Mutating an antibody against a Bacillaceae post-transcriptional regulator

A tyrosine sits at the very end of a helix in this post-transcriptional regulator from Bacillaceae, just where the chain turns into a loop. Its ring offers a binder a broad surface, and its hydroxyl offers a hydrogen bond. An antibody Fv directed at this site was varied one candidate at a time, each built on and compared with the best design so far, the incumbent. All structures and outcomes here were computed, and none was measured.

Target sequence: MNHFKDQWIKYKISELHPKDITHYGSLYGIDVSHEEAVALLHLVKTNQWSLDDKDSLLHLLHNAKKAVTPKTYQLLEKLFHEYIR

Starting antibody: VH: EVQLLESGGGLVQPGGSLRLSCAASGFTISDFYMSWVRQAPGKGLEWVSSISAMGGKTYYADSVKGRFTISRDNSKNTLYLQMNSLRAEDTAVYYCARIPGLLISSDNNQSVWGQGTTVTVSS VL: QAVLTQPASLSASPGASASLTCTLRSGISLFWTMLYWYQQKPGSPPQYLLRYFFELLKQQGSGVPSRFSGSKDASANAGILLISGLQSEDEADYYCMIFHGYRQVFGGGTKLTVL

Predicted complex (target, then binder):
Amino acid sequence: MNHFKDQWIKYKISELHPKDITHYGSLYGIDVSHEEAVALLHLVKTNQWSLDDKDSLLHLLHNAKKAVTPKTYQLLEKLFHEYIR
Amino acid sequence: EVQLLESGGGLVQPGGSLRLSCAASGFTISDFYMSWVRQAPGKGLEWVSSISAMGGKTYYADSVKGRFTISRDNSKNTLYLQMNSLRAEDTAVYYCARIPGLLISSDNNQSVWGQGTTVTVSS
Amino acid sequence: QAVLTQPASLSASPGASASLTCTLRSGISLFWTMLYWYQQKPGSPPQYLLRYFFELLKQQGSGVPSRFSGSKDASANAGILLISGLQSEDEADYYCMIFHGYRQVFGGGTKLTVL
Repeated sequence: MNHFKDQWIKYKISELHPKDITHYGSLYGIDVSHEEAVALLHLVKTNQWSLDDKDSLLHLLHNAKKAVTPKTYQLLEKLFHEYIR
Repeated sequence: EVQLLESGGGLVQPGGSLRLSCAASGFTISDFYMSWVRQAPGKGLEWVSSISAMGGKTYYADSVKGRFTISRDNSKNTLYLQMNSLRAEDTAVYYCARIPGLLISSDNNQSVWGQGTTVTVSS
Repeated sequence: QAVLTQPASLSASPGASASLTCTLRSGISLFWTMLYWYQQKPGSPPQYLLRYFFELLKQQGSGVPSRFSGSKDASANAGILLISGLQSEDEADYYCMIFHGYRQVFGGGTKLTVL
């Protein structure tokens, strides 16, 4: 059951473009650059993770820290704690 | 328990000013995208202004830019809308709204609207 | 310039279903957008009904009956509010809303009459 959720989400993520990421950033008043959006999509598309595996999602979050500005990382961290904990 | 209460509406002449307040209880106002939405008599809902959750950026509809200023006072948990250079077309009920973002895992993460405060701009 | 279009009015019988549409124009895809629905009765503020992104990411408003549900029609680039088992108290104005960037974009509203 959980694998079908993961497969469906990963399929939908494959349809995302960097501008979709920038769009969501603006909802929170954060200017996510094109380069940041590309890096985030690359991380999500190329790493193994599962919605039911907190450690895999935490690993993904920590890798994102290297790829984005501190302001963007604050947003990601806030979203992570809202949903994953 | 989550509540929004608007105040500060009234009758004002064209060119006048009003300051609307929205007192929030049951949640921390700076955690959410907060907005002012207005409804002219017999018309639909129209977005006026908002302030973002994290960055505190302020945004305005084209019809109010340069005339209205949204702000918040986190110590009072209160949202404000300063309205200057008022026009007849600004006549409406003004609602304060908490609008949650993309993520929905928490029960606290629902849209909440106040009861509204009426602004009438008339000579 | 995102525009949400709703039919101005809709009538349906008690016990029937009503399907309220909310169409996004101007080449912007509704698919990657959270769609919000609100109900408003005369003299009252809007009340939150539900929001729908896709089936795995949706939220029913607190106290909103399960006969209210949201969905999207990708081919029409439209959101749908389905109200089944219509009751007289469902007679109201219904608004859809999305974020386009930082902007809230509301539809024009649909007046639902239950005859």

Antibody residues are marked VH or VL and numbered sequentially along each chain, and unmarked residues belong to the target. In the starting model, the second and third heavy-chain binding loops, CDR-H2 and CDR-H3, met around that tyrosine, Tyr28. The light chain lay along the stretch from Lys5 to Leu16.

Candidate 1 combined VH p.Ile104Leu with VL p.His100Phe and ranked lower than the start. VH Ile104 in CDR-H3 had only grazed Tyr83, as VL His100 in CDR-L3 had grazed His23. The mutant could not be placed reliably on the target, and such faint contacts did not explain why.

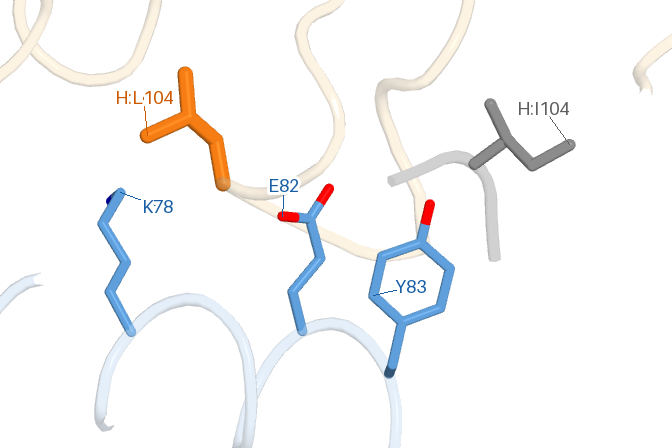
VH p.Ile104Leu laid onto the earlier design's pose near Lys78, Glu82 and Tyr83, with the old side chain gray, the new one orange and target residues blue. Only one of the repeated predictions is pictured each time, with dashes for its possible hydrogen bonds; the discussion ignores those that don't recur across predictions.

Candidate 2, VH p.Ser105Asn with VL p.Trp32Thr, was predicted to be deleterious. VH Ser105 had merely brushed Glu82, but VL Trp32 in CDR-L1 had rested against Lys12, Ile13 and Leu16, its backbone hydrogen-bonded to Tyr24. Threonine was plausibly too short to reach across that patch, although the paired mutations and the lack of a dependable bound model left this uncertain.

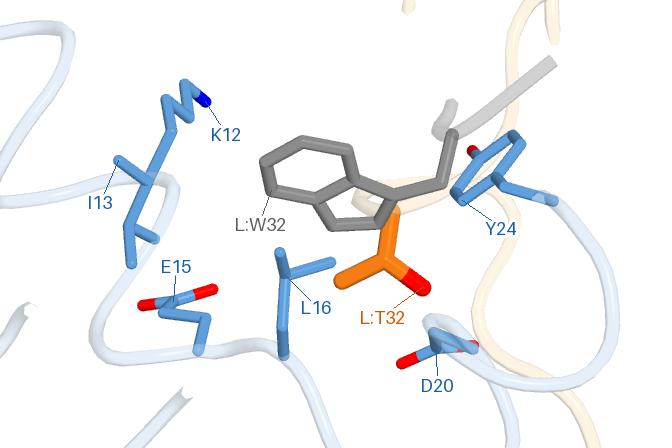
VL p.Trp32Thr beside Lys12, Ile13, Leu16 and Tyr24.

Candidate 3 carried VH p.Gly101Leu and VH p.Leu103Ala, both in CDR-H3, and predicted affinity increased. Glycine had hardly reached Leu27 and Tyr28, whereas VH Leu101 packed against both. VH Ala103 kept Glu82 but gave up Leu79 and a backbone hydrogen bond to Tyr83. Meanwhile VH Ala53 settled against Tyr28 and formed a backbone hydrogen bond with Leu27. Better burial of this hydrophobic pair may have outweighed the losses. Both mutations were carried forward.

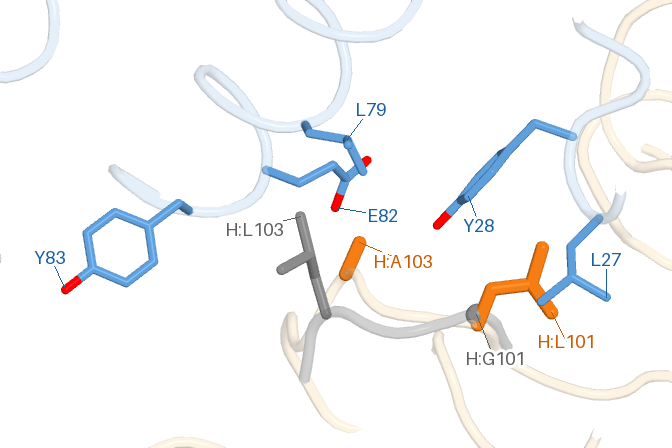
VH p.Gly101Leu and VH p.Leu103Ala with Leu27, Tyr28, Leu79, Glu82 and Tyr83.

With VH p.Met54Ile and VL p.Tyr102Arg, candidate 4 came out behind in the prediction. VH Met54 in CDR-H2 had reached Tyr28, Gln74 and Lys78. The shorter, branched isoleucine kept the backbone bond with Tyr28 but leaned on Ile30 instead, and VH Ala53 and VH Ala103 lost their contacts. VL Arg102 in CDR-L3 lay against Ser26. Looser packing around Tyr28 was a possible cause, and the incumbent stayed.

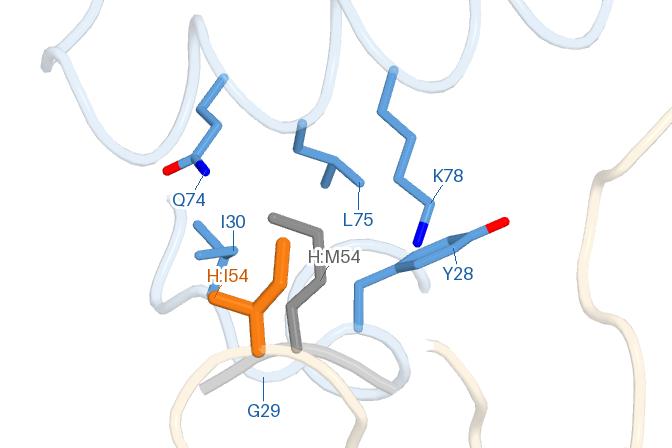
VH p.Met54Ile among Tyr28, Ile30, Gln74 and Lys78.

Candidate 5 paired VH p.Ala53Leu with VH p.Ile104Arg and ranked higher. VH Leu53 in CDR-H2 lost the backbone bond with Leu27 but spanned Tyr28 and Lys78. Where isoleucine had made no lasting contact, VH Arg104 lay on Tyr83 and hydrogen-bonded to its backbone, despite the like charge of nearby Arg85. VH Met54 gained Ile30, and VL Phe53 eased off Tyr24. Either longer side chain could have helped by covering more surface, and both entered the incumbent.

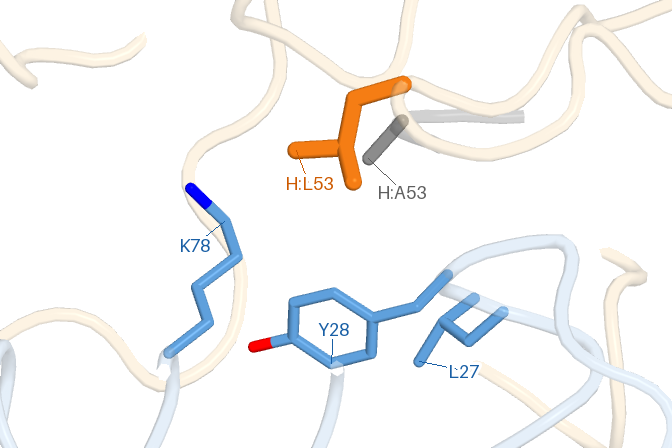
VH p.Ala53Leu next to Leu27, Tyr28 and Lys78.

Candidate 6, VL p.Phe31Ser alone, was predicted to be beneficial. The CDR-L1 phenylalanine had pressed against Trp8 and Lys12, while serine hydrogen-bonded to Lys12 and Glu15. New packing also appeared between VL Trp32 and Glu15, VL Leu56 and Trp8, and VH Leu102 and Tyr28. A small hydroxyl apparently suited these charged neighbours better than a bulky ring, and may have let the other residues settle. This became the incumbent.

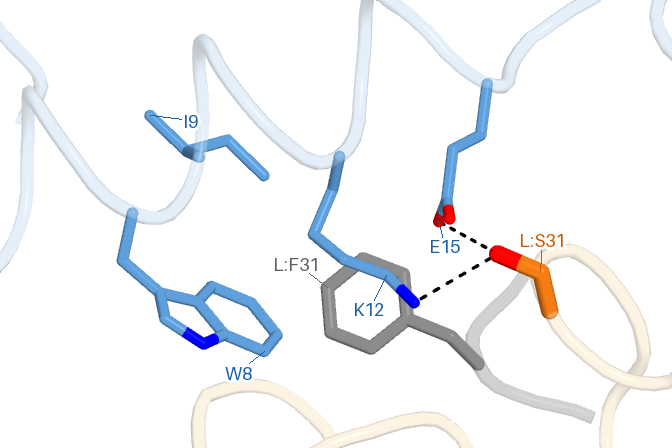
VL p.Phe31Ser facing Trp8, Lys12 and Glu15.

Candidate 7 joined VH p.Ser52Thr to the reversion VH p.Arg104Ile and was predicted to be neutral. Threonine's extra methyl firmed up glancing CDR-H2 contacts with Leu27, Tyr28 and Gly29, while VH Ile104 let go of Tyr83. The effects might have cancelled, or both might have been small. Neither mutation was kept.

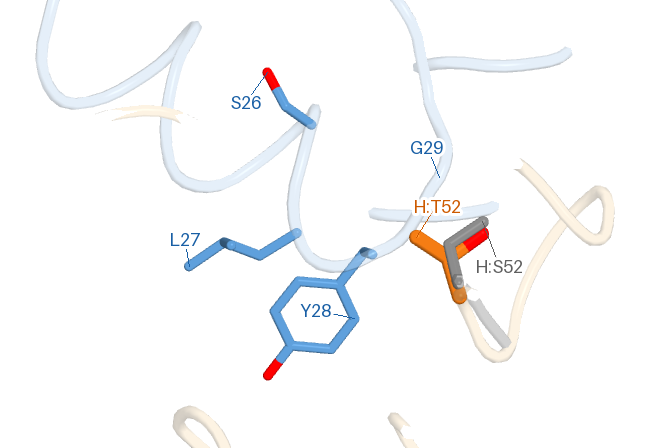
VH p.Ser52Thr alongside Leu27, Tyr28 and Gly29.

For candidate 8, VH p.Arg104Tyr plus VL p.Leu56Tyr, predicted affinity decreased. Each tyrosine kept its predecessor's partners: Tyr83 for VH Tyr104, and Lys5 and Trp8 for VL Tyr56 in CDR-L2. However, VH Leu102 no longer packed against Tyr28. The rings may have nudged the interface, but their own contacts did not account for the result.

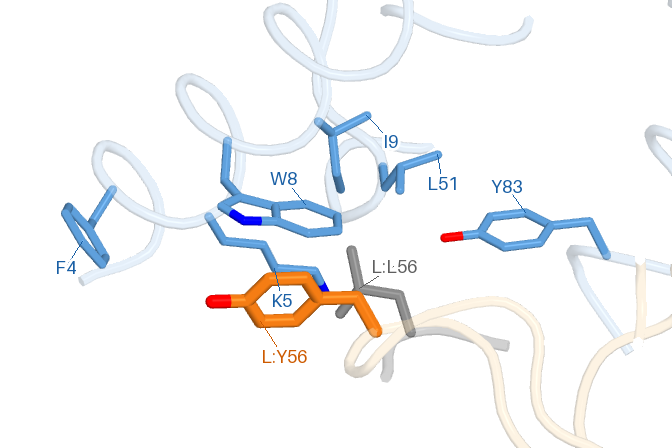
VL p.Leu56Tyr near Lys5, Trp8 and Ile9.

Candidate 9 brought VH p.Leu101Phe and VL p.Tyr102Leu and ranked far lower. VH Phe101 still met Leu27 and Tyr28, and VL Leu102 touched Ser26. The losses lay elsewhere: VH Leu102 stopped packing against Tyr28, and the hydrogen bonds from VL Ser31 to Lys12 and from the VL Trp32 backbone to Tyr24 disappeared. An oversized ring could have wedged the surfaces apart, though the VL mutation may also have contributed.

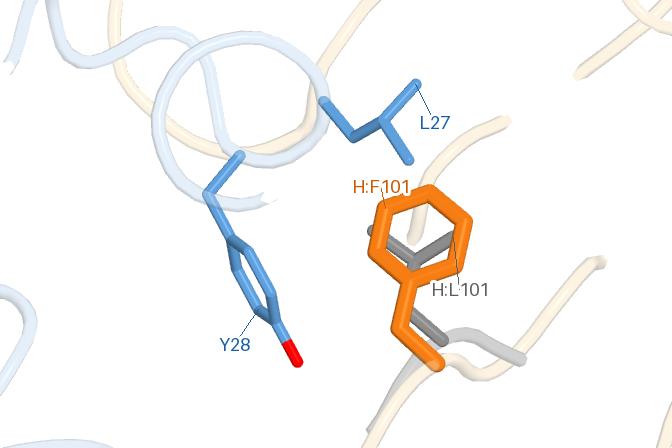
VH p.Leu101Phe against Leu27 and Tyr28.

Candidate 10, with VH p.Leu101Met and VL p.Thr33Leu, came out far behind in the prediction. VH Leu101 had covered Leu27 and Tyr28, and VL Thr33 had only skimmed Tyr24. No trustworthy arrangement of the new complex emerged, so the effect of a more flexible methionine could not be separated from that of added bulk in CDR-L1.

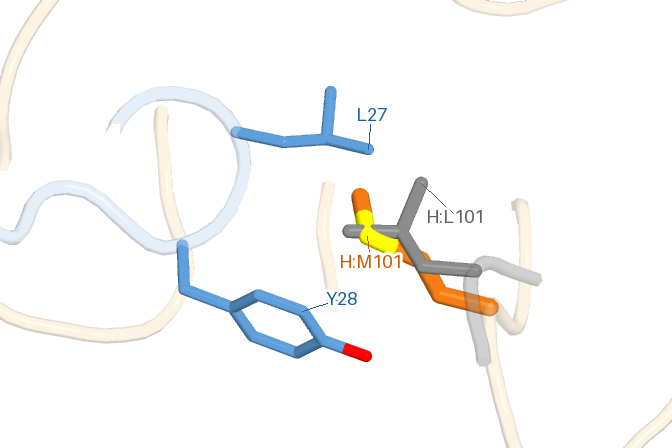
VH p.Leu101Met with Leu27 and Tyr28.

Candidate 11 carried VH p.Ser52Thr by itself, and predicted affinity was essentially unchanged. Threonine again fitted more closely against Leu27, Tyr28 and Gly29, but was not kept. Since candidate 7 had fared similarly with the arginine removed as well, VH Arg104 appeared to add little. That pointed to VH Leu53 as the likelier source of candidate 5's gain.

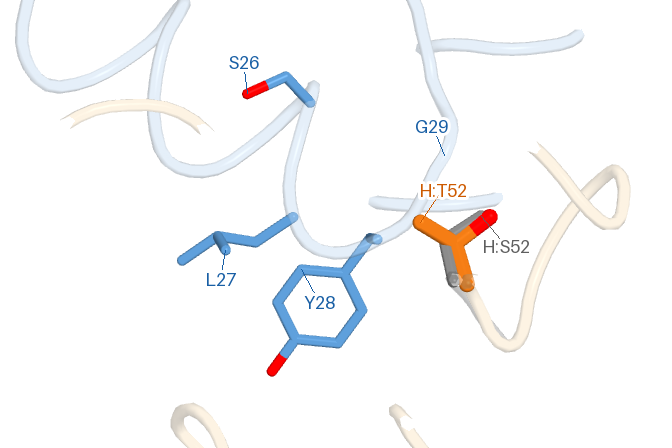
VH p.Ser52Thr by the stretch from Ser26 to Gly29.

Candidate 12 combined VL p.Ser31His with VL p.Gly101Tyr and was predicted to be strongly deleterious. Histidine retained a hydrogen bond to Glu15 but only leaned on Lys12, and VL Trp32 lost its bond to the Lys12 backbone. In CDR-L3, VL Tyr101 pressed on His23 where glycine had lightly touched His23, Ser26 and Leu27. Either site may have lacked room for a ring.

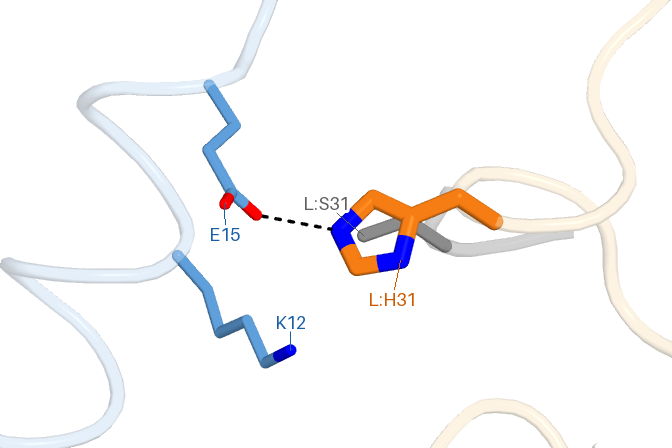
VL p.Ser31His opposite Lys12 and Glu15.

In candidate 13, VH p.Leu102Ile and VL p.Leu57Ile together decreased predicted affinity. VH Leu102 had nestled against Tyr24 and Tyr28, with its backbone hydrogen-bonded to Tyr28. The isoleucine moved to Glu82 and Tyr83, while VL Ile57 lost the leucine's hold on Tyr83. A new bond from VH Arg104 to the Glu82 backbone and packing of VL Tyr102 against Ser26 did not compensate. Isoleucine is similarly hydrophobic but branches nearer the backbone, so shape was probably the issue.

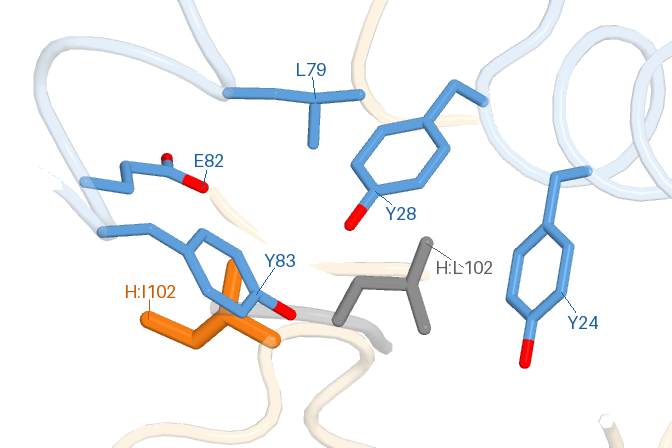
VH p.Leu102Ile amid Tyr24, Tyr28, Glu82 and Tyr83.

Candidate 14, VL p.Ser31Arg with VL p.Tyr102Phe, ranked much lower. Arginine formed a salt bridge with Glu15 but also put positive charge beside Lys12. VL Trp32 lost Ile13 and its bond to the Lys12 backbone, and VH Leu102 lost its Tyr28 packing, although VL Leu56 gained Ile9. VL Phe102 scarcely reached Leu27. Bulk and repulsion near Lys12 offered a reasonable explanation, but the missing tyrosine hydroxyl could not be ruled out.

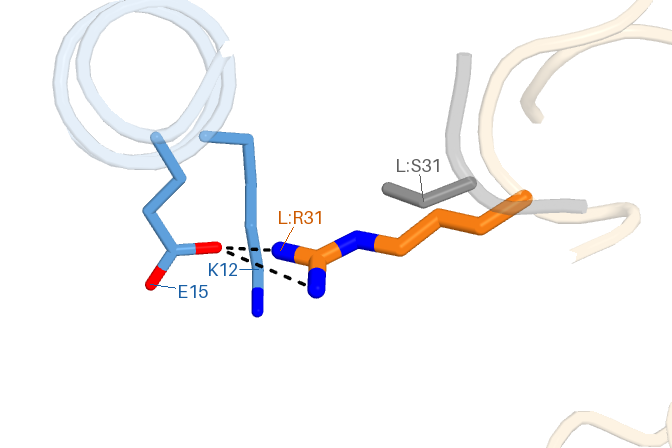
VL p.Ser31Arg with Lys12 and Glu15.

Candidate 15 introduced VH p.Tyr59Asn and came out about level in the prediction. The CDR-H2 tyrosine had hydrogen-bonded to the Ser26 backbone, and the shorter asparagine made no consistent contact. That bond seemed to be worth little, perhaps because water could replace it. The incumbent kept its tyrosine.

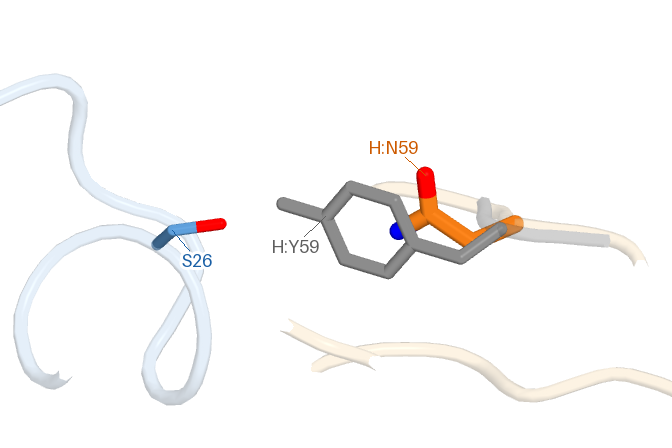
VH p.Tyr59Asn near Ser26.

Candidate 16, VL p.Trp32Arg, was predicted to be neutral. Tryptophan had covered Lys12, Ile13, Glu15 and Leu16, whereas arginine reached His17 and formed a salt bridge with Asp20. VL Ser31 exchanged its side-chain hydrogen bonds for a backbone bond to Lys12, VL Phe53 met Lys12, and VL Glu55 met Trp8. The new charge pair and rearranged neighbours apparently made up for the lost ring. The incumbent was retained.

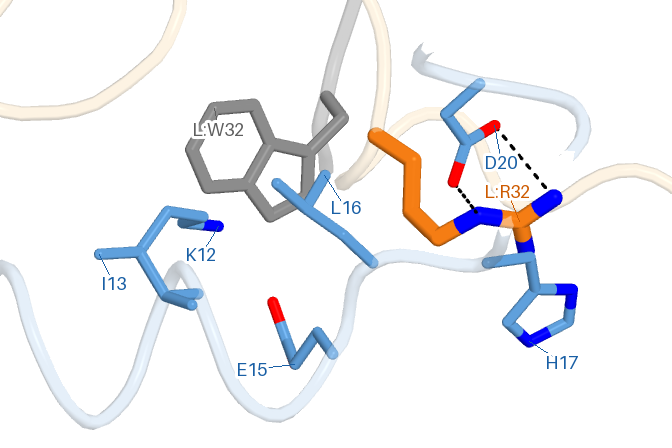
VL p.Trp32Arg beside Lys12, Leu16, His17 and Asp20.

Candidate 17 paired VL p.Trp32Leu with VL p.Phe53Met and ranked lower. Leucine preserved contact with Lys12, Glu15 and Leu16 and the backbone bond to Tyr24. It missed Ile13 and, lacking tryptophan's ring NH, could not bond to the Lys12 backbone. VL Met53 grazed Tyr24 as phenylalanine had, and VL Leu56 gained Ile9. Unlike arginine, leucine offered no polar interaction in exchange, which may explain the decline, though it was not tested alone.

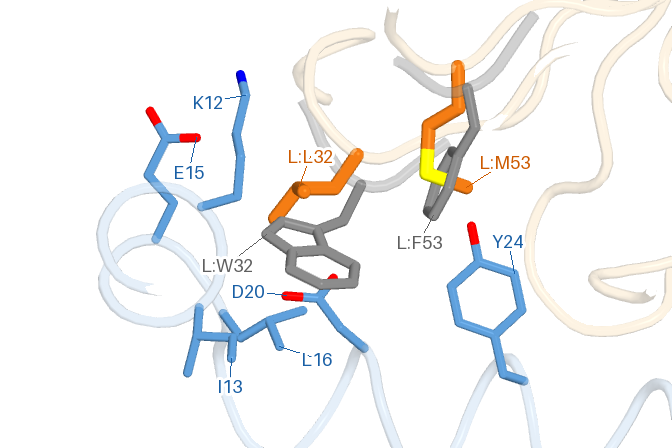
VL p.Trp32Leu and VL p.Phe53Met with Lys12, Ile13, Leu16 and Tyr24.

The best design overall was candidate 6, carrying VH p.Ala53Leu, VH p.Gly101Leu, VH p.Leu103Ala, VH p.Ile104Arg and VL p.Phe31Ser. It ranked far higher than the start, and its interface was predicted with confidence.

Final antibody: VH: EVQLLESGGGLVQPGGSLRLSCAASGFTISDFYMSWVRQAPGKGLEWVSSISLMGGKTYYADSVKGRFTISRDNSKNTLYLQMNSLRAEDTAVYYCARIPLLARSSDNNQSVWGQGTTVTVSS VL: QAVLTQPASLSASPGASASLTCTLRSGISLSWTMLYWYQQKPGSPPQYLLRYFFELLKQQGSGVPSRFSGSKDASANAGILLISGLQSEDEADYYCMIFHGYRQVFGGGTKLTVL

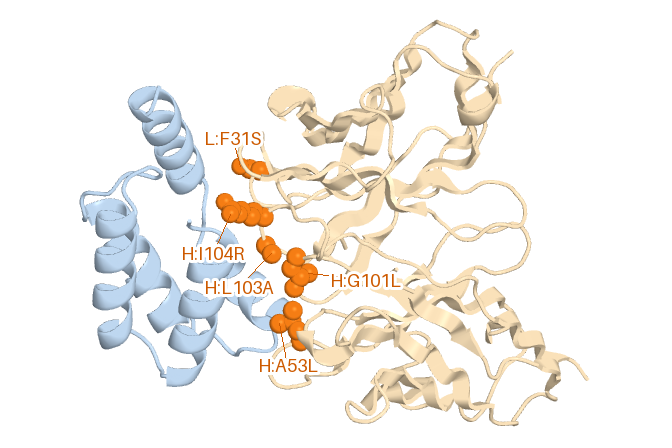
The whole final complex, with the target pale blue, the antibody pale orange and the side chains that differ from the start as orange spheres.

The predictions favored a binder that surrounded Tyr24, Leu27 and Tyr28 with well-fitted hydrophobic side chains: leucines at VH 53, 101 and 102, and methionine at VH 54. Backbone hydrogen bonds from VH Met54 and VH Leu102 also held Tyr28. VH Tyr33 and VL Phe99 against Leu27, and the salt bridge from VH Lys57 to Asp31, rounded out this region but were never varied.

Along the charged helix, the models preferred a small polar serine at VL 31 for Lys12 and Glu15. VL 32 did best with a long side chain capable of polar contact, either tryptophan over Ile13 and Leu16 or arginine reaching Asp20. Hydrophobic VL Phe54 and VL Leu56 covered Trp8, and VL Leu57 met Tyr83. There was some latitude for threonine at VH 52, asparagine at VH 59 and isoleucine at VH 104.

The predictions argued against bulk at VL 31. Less certainly, because the mutations came in pairs, they also disfavored isoleucine at VH 54 or VH 102, phenylalanine or methionine at VH 101, shorter residues at VL 32, and replacing VL Tyr102. A new contact generally earned little in these models when it came with a looser fit around Tyr28 or Lys12.